Target, a DUF3783 domain-containing protein from Deferribacter: MRTTKILVCGMGEIEFGALCKMCEKEKFDEPVIVFEGHKDLLVKDLLKFQPDVENKKATKERMILFNDMPQQEIIRFIETYKKYGFPKPLFCVVTEHNVEWSIEYLLSHLVKEREEVERYHRMRQKR

Starting design, a 63-residue minibinder: MEEEEDVNRDVRHIAFYIDGDTVYIFVRTEGGVRWKYVDAKDEEELREVIERFLEIFFRRRFR

Folding the sequences together gives this model.
């Protein structure tokens, strides 16, 4: 049984289907969708097995999480993803530390960090 | 809340968000800042920025 290389949050059914077709055509590993019902599960567990859940709504935030992928493949995925015109996600790489976090904790953390840096960038643009 | 130099030692996580020509990078370490941004002038520079940050993380050195 292979460990998942691409976890995806924040996509609806149609959009995820399109992403799966992109990955098949461009020869990436098949992505695995993470639903709202998975949010309290740990990244490490979801990488091994995705349990069936009742709540299959998309998470509020969009994230693509890379696991055990070579640097060149991560870059290729990002470029391909943009070329296909998908909405902007938070890209994240699994590390020995964040693999121990729940999806919810990871997402909330990244959203706060994004808000901080975007605010800083806007203030520098406007003065 | 200034971004700092790339400090890849003890990296807790790395994530990034690309909006147009801006790459927002979120690096958490035990002793460093958590974020920075880079405005790229075109798609080629955007790729190079992403490559450099990923290379540092995976290789633990800046080139």
């Amino acid at each position: 049984m292979r460990t998942t290389k691409i976890l995806v949050c924040g996509m609806g059914e149609i959009e995820f289907g399109a992403l799966c077709k992109m990955c098949e055509k461009e020869k990436f590993d098949e992505p695995v969708i993470v639903f709202e019902g998975h949010k309290d599960l740990l990244v490490k567990d979801l990488l091994k097995f995705q349990p069936d859940v009742e709540n299959k709504k998309a998470t509020k935030e969009r994230m693509i999480l890379f696991n055990d992928m070579p640097q060149q493949e991560i870059i290729r995925f990002i470029e391909t993803y943009k070329k296909y015109g998908f909405p902007k996600p938070l890209f994240c790489v699994v590390t020995e530390h964040n693999v121990e976090w729940s999806i919810e904790y990871l997402l909330s953390h990244l959203v706060k960090e994004r808000e901080e840096v975007e605010r800083y960038h806007r203030m520098r643009q406007k003065r | 809340m200034e971004e700092e130099e790339d400090v890849n030692r003890d990296v807790r996580h790395i994530a990034f968000y690309i909006d147009g020509d801006t790459v927002y990078i979120f690096v958490r370490t035990e002793g460093g800042v958590r974020w920075k941004y880079v405005d790229a002038k075109d798609e080629e520079e955007l790729r190079e920025v992403i490559e450099r940050f990923l290379e540092i993380f995976f290789r633990r050195r800046f080139r």

The site centered on an exposed target strand, Leu90 to Val93, with a helix bearing Gln71, Ile74, Ile75 and Ile78 on one side and a helical stretch from Leu106 to Arg124 on the other. The binder's first strand paired with the target strand through backbone hydrogen bonds. Its other strands lay against the target's Glu113, Val117, Tyr120 and His121, and its helix faced the Gln71 side. All structures and binding outcomes here were computed by a model, and none was measured in an assay.

The first candidate was F26V, which, per the model, probably impaired recognition of the target. Phe26, on the binder's second strand, had rested against the target's Glu113, Arg114 and Val117. With valine there, the complex could not be modelled reliably. Valine suits a strand but is much shorter, and may have failed to reach the helix that the ring had covered.

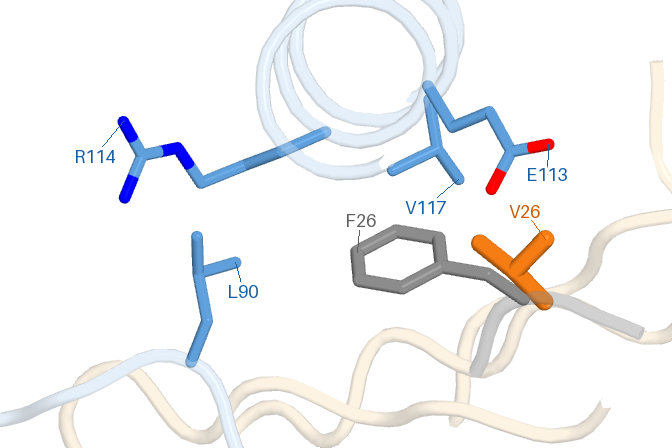
F26V near target residues Leu90, Glu113, Arg114 and Val117, with the old side chain in gray, the new one in orange and the target's residues in blue. Here and below, any dashes link polar atoms that lie close in one sampled model; the text follows the consensus of the predictions, so the two can differ.

For the binder carrying R12Y+I18Y, predicted association with the target was on par with the working design. Both positions lay on the first strand. Tyr12 gave up arginine's hydrogen bond to the target's His97 but still leaned on that residue, reached Trp101, and bonded through its backbone to Asn98 as well as Thr95. Tyr18 kept isoleucine's contact with the target's Phe91 and added Lys82 and Lys88. Neighboring binder residues lost some packing, which may have offset the additions.

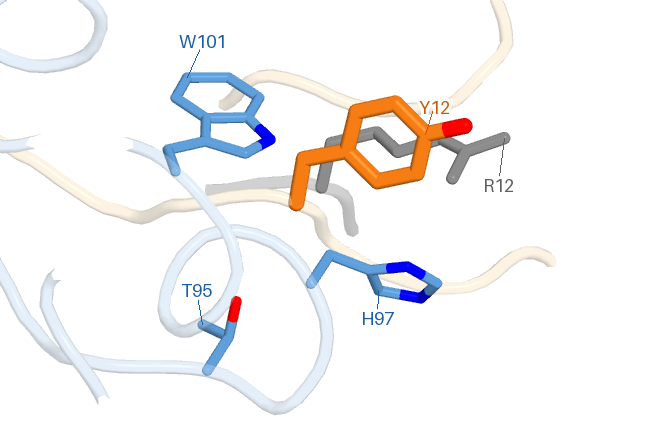
R12Y with the target's Thr95, His97 and Trp101.

Were the binder to take on A15L+F58L, the predicted result would be a large loss of binding. Ala15, in the middle of the first strand, had fitted against the target's Cys92 and Leu110, while Phe58, just past the binder's helix, had covered Gln71 and Ile74. The model found no dependable placement for this variant. Leucine could have crowded the paired strands at 15 or covered too little at 58, and the effects could not be separated.

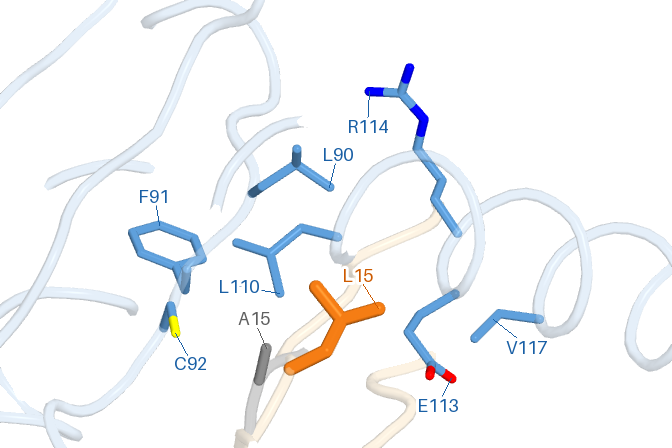
A15L among the target's Leu90, Phe91, Cys92 and Leu110.

The R12E variant was predicted to bind about as strongly as the working design. Glutamate lost the hydrogen bond to the target's His97, but kept the packing there and the backbone bond to Thr95. Since even a charge reversal was tolerated, arginine's charged tip seemed to contribute little.

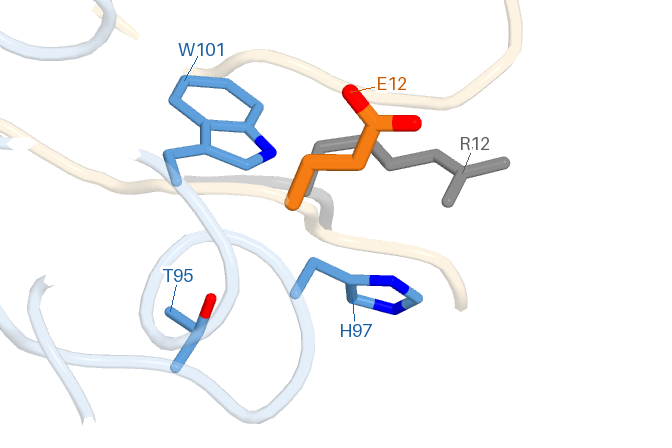
R12E beside the target's Thr95, His97 and Trp101.

Per the model, R34Q+L54H probably impaired recognition severely. Arg34, on the binder's third strand, had made no lasting contact with the target, whereas Leu54, on its helix, had nestled against Gln71, Ile74 and Ile75. The new complex was too uncertain to read. A polar histidine facing the target's isoleucines was the likelier cause, although neither change was tried alone.

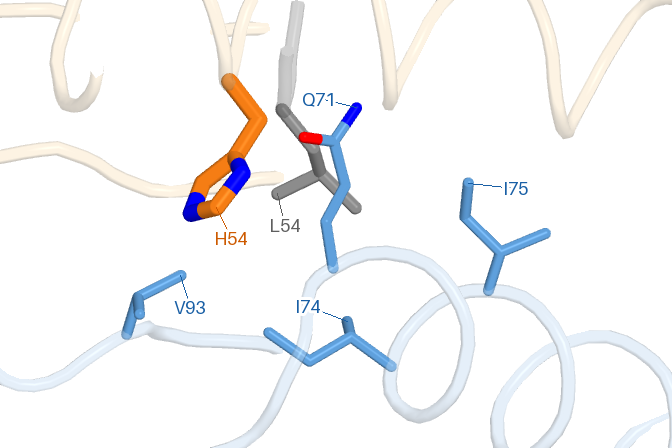
L54H with the target's Gln71, Ile74, Ile75 and Val93.

With L54Q+E55M, predicted association was disfavored relative to the working design. This candidate put a polar amide in place of the same leucine and also replaced its helix neighbor Glu55, which had only grazed the target's Gln71. No trustworthy structure emerged. The result again suggested that the patch around the target's Ile74 needed a nonpolar partner, though methionine could have played a part.

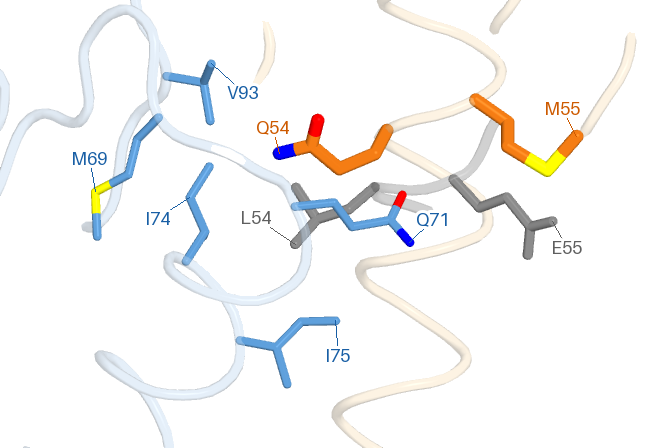
L54Q+E55M near the target's Met69, Gln71, Ile74 and Ile75.

Were the binder to take on E2A+E55L, essentially no change in binding would be expected. Position 2, in the binder's N-terminal loop, held no steady contact before or after. Leu55 merely brushed the target's Gln71, as glutamate had, so its hydrophobic side chain apparently found little to bury itself against.

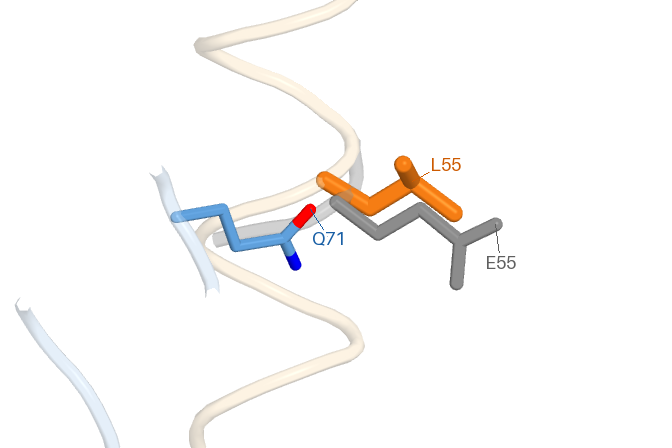
E55L beside the target's Gln71.

The R12H+I50W variant was predicted to bind much less strongly. Arg12 had engaged the target's Thr95 and His97, and Ile50, on the binder's helix, had sat against Ile78. The model could not settle on a bound arrangement. Because position 12 had already accepted tyrosine and glutamate, suspicion fell mainly on tryptophan, which may have been too bulky for the space between the helices.

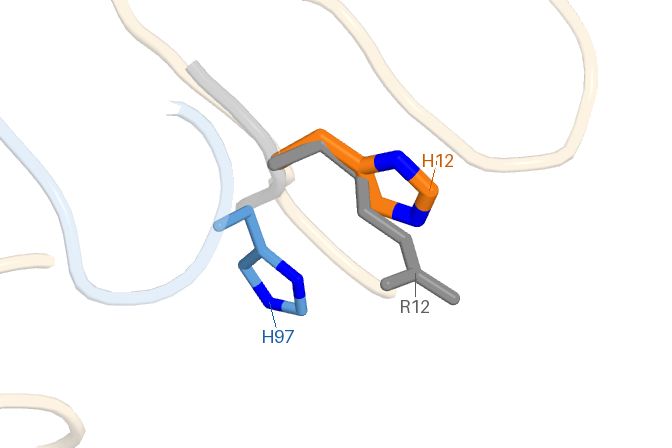
R12H next to the target's His97.

Per the model, I18W+Y37F probably left recognition intact. Trp18 traded isoleucine's contact with the target's Phe91 for Lys82 and Lys88, whose long aliphatic stems can lie along a ring. On the third strand, Phe37 lacked the hydroxyl for tyrosine's hydrogen bond to the target's Arg124 and also lost touch with Val117, but stayed against Tyr120 and His121. The ring therefore appeared to matter more than the hydroxyl.

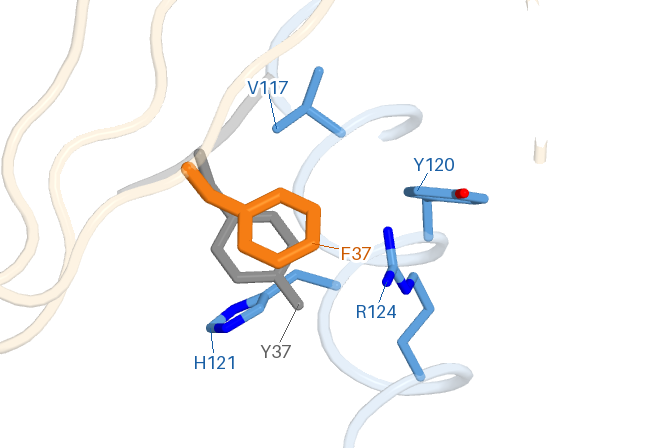
Y37F with the target's Val117, Tyr120, His121 and Arg124.

For the binder carrying E2D, computed association was level with the working design. The change shortened an acidic side chain in the N-terminal loop, and neither version made a persistent contact with the target.

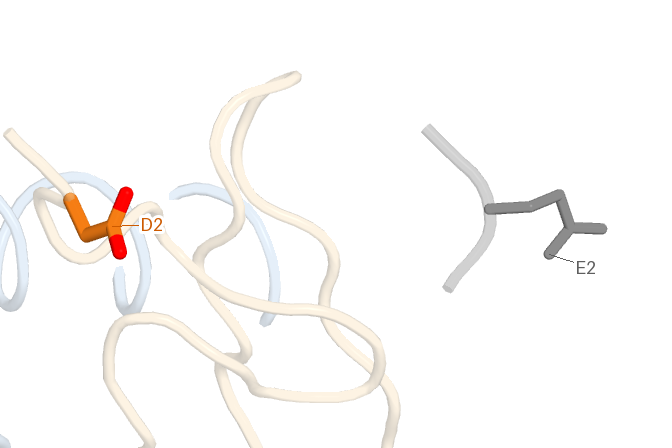
E2D, with the old binder laid onto the new pose and no target residue close enough to be drawn.

Adopting H13Y+L54F was predicted to make little difference to binding. On the first strand, Tyr13 preserved histidine's hydrogen bond to the target's Glu113 and its packing on Trp101 and Leu110, leaving Asn98 while reaching Leu106 and His109. Phe54 stayed on the target's Gln71 and Ile74 and exchanged Ile75 for Val93. Unlike the polar residues tried at 54, phenylalanine kept this contact hydrophobic, which may explain why it was tolerated.

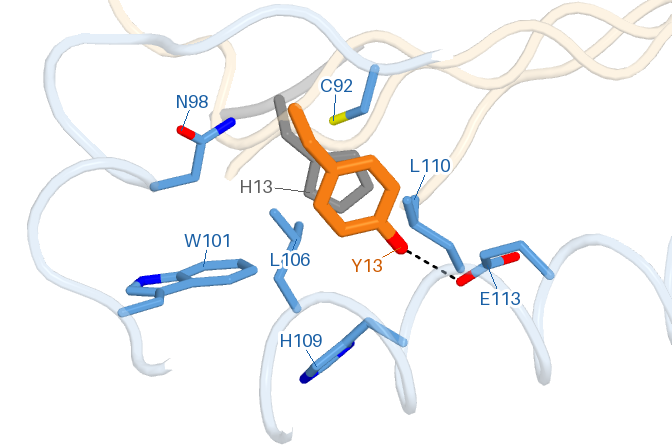
H13Y among the target's Asn98, Trp101, Leu106, His109, Leu110 and Glu113.

The E2I+E55G variant was predicted to bind more strongly, and it became the working design. Ile2 had no regular contact with the target, and Gly55, like glutamate before it, only skimmed Gln71. Elsewhere, the binder's Arg28 lost its packing against the target's His109. These contacts did not explain the gain, and neither change could be given the credit alone.

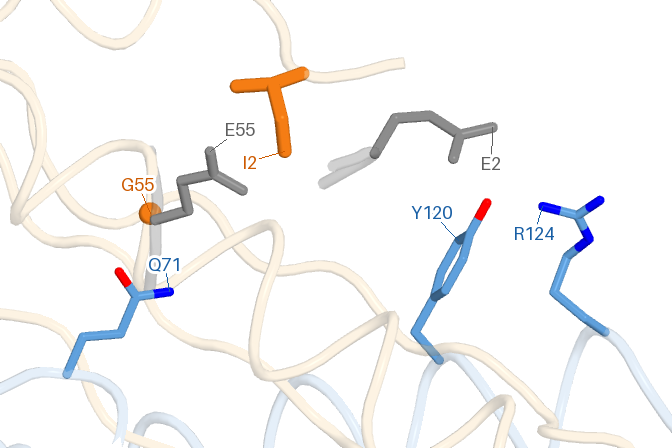
E55G+E2I with the target's Gln71, Tyr120 and Arg124.

Per the model, F16I+Y17W probably enhanced recognition further, and both first-strand changes were carried forward. Ile16 retained phenylalanine's backbone pairing and side-chain contact with the target's Phe91. Trp17 kept tyrosine's packing on the target's Leu90 and Arg114, let go of Lys88, and gained Val117 and a hydrogen bond to Glu118. An indole offers both a broad nonpolar face and an NH donor, a plausible match for this mixed surface. Isoleucine's preference for strands may also have helped.

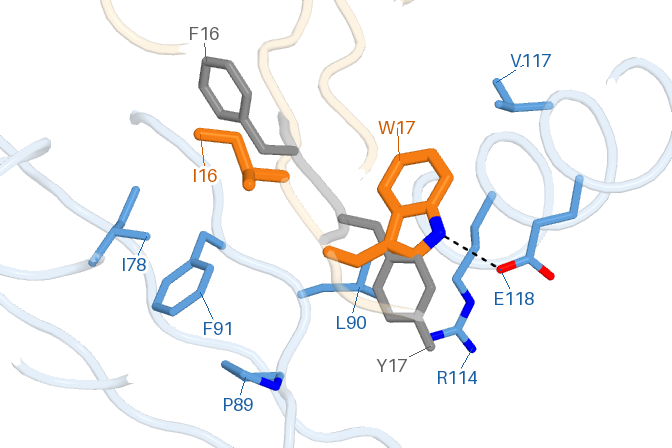
Y17W+F16I with the target's Leu90, Phe91, Arg114, Val117 and Glu118.

For the binder carrying L54N, predicted association was strongly disfavored relative to the working design. Leucine's fit against the target's Gln71, Ile74 and Ile75 gave way to a complex the model could not place with confidence. This time position 54 was changed alone. Asparagine is close to leucine in size, but polar and less suited to a helix. Together with the histidine, glutamine and phenylalanine candidates, it pointed to a need for a hydrophobic side chain here.

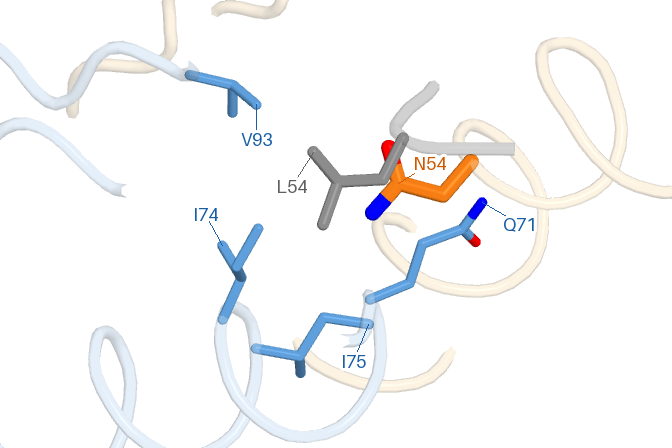
L54N with the target's Gln71, Ile74, Ile75 and Val93.

Were the binder to take on F58W, a steep loss of binding would be expected. Phe58 had covered the target's Gln71 and Ile74, whereas tryptophan kept Ile74 but left Gln71 for Val93. The larger ring may have fitted poorly at the end of the binder's helix, though this modest shift in contacts did not account for the size of the drop.

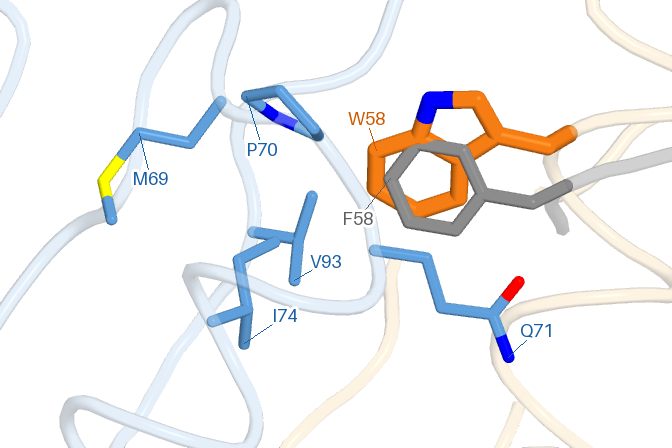
F58W near the target's Met69, Pro70, Gln71, Ile74 and Val93.

The G55A variant was predicted to bind much more strongly and became the working design. Alanine, like glycine, hardly met the target's Gln71. Farther off, the binder's His13 gained hydrogen bonds to the target's Asn98 and Glu113 and packing on Leu110, while Ile14 lost its backbone pairing with Val93, Ile16 its packing on Phe91, and Ile18 its contact with Lys82. Alanine favors a helix far more than glycine does, so it may have steadied the segment carrying Leu54. That would not explain why glutamate and leucine, also good helix formers, appeared only in designs with weaker predictions, so small size or the other changes may have mattered too.

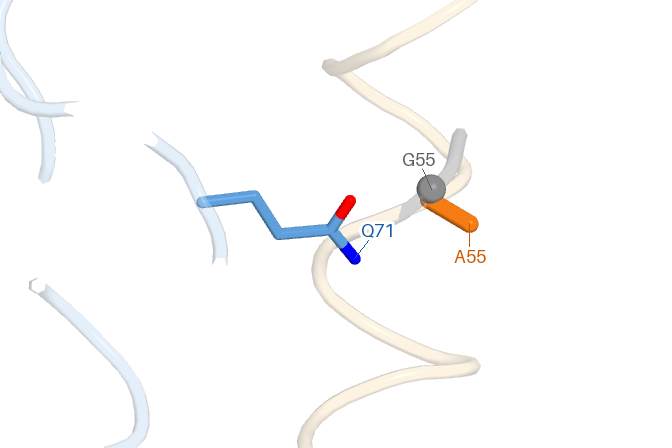
G55A beside the target's Gln71.

This last working design was the best overall. It differed from the start by E2I+F16I+Y17W+E55A, had a confidently modelled interface, and was predicted to bind much more strongly.

Final design: MIEEEDVNRDVRHIAIWIDGDTVYIFVRTEGGVRWKYVDAKDEEELREVIERFLAIFFRRRFR

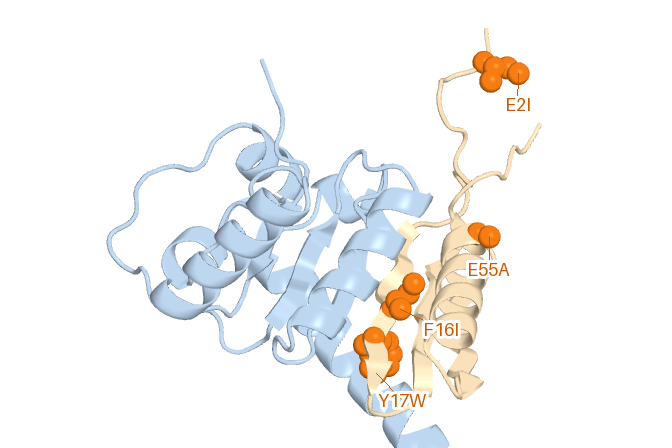
The whole final complex, with the target in pale blue, the binder in pale orange and the side chains that differ from the start as orange spheres.

Against this target, the predictions favored a binder strand paired with the backbone at Phe91, with nonpolar packing on both sides. Toward the target's Ile74, Ile75 and Ile78, they favored a hydrophobic face made of the binder's Ile50, Leu54 and Phe58. Position 54 gave the clearest evidence, accepting leucine or phenylalanine while every candidate with a polar residue there fared worse. Alanine was the preferred neighbor at 55, despite making almost no contact.

Toward the target's Glu113 to His121, the predictions favored aromatic side chains: phenylalanine at 26, a ring at 37, and tryptophan at 17, which arrived together with Ile16. Histidine or tyrosine at 13 could both pack on the target's Trp101 and bond to Glu113. The binder's Tyr24 and Trp35 also lined this helix, and its Arg47 formed a salt bridge with the target's Glu79, but these were never varied. Positions 2, 12 and 18 tolerated several substitutions.

The predictions argued against a polar residue at 54, valine at 26 and tryptophan at 58. Extra bulk at 15 or 50 and leucine at 58 also looked risky, though each was tried only alongside another change.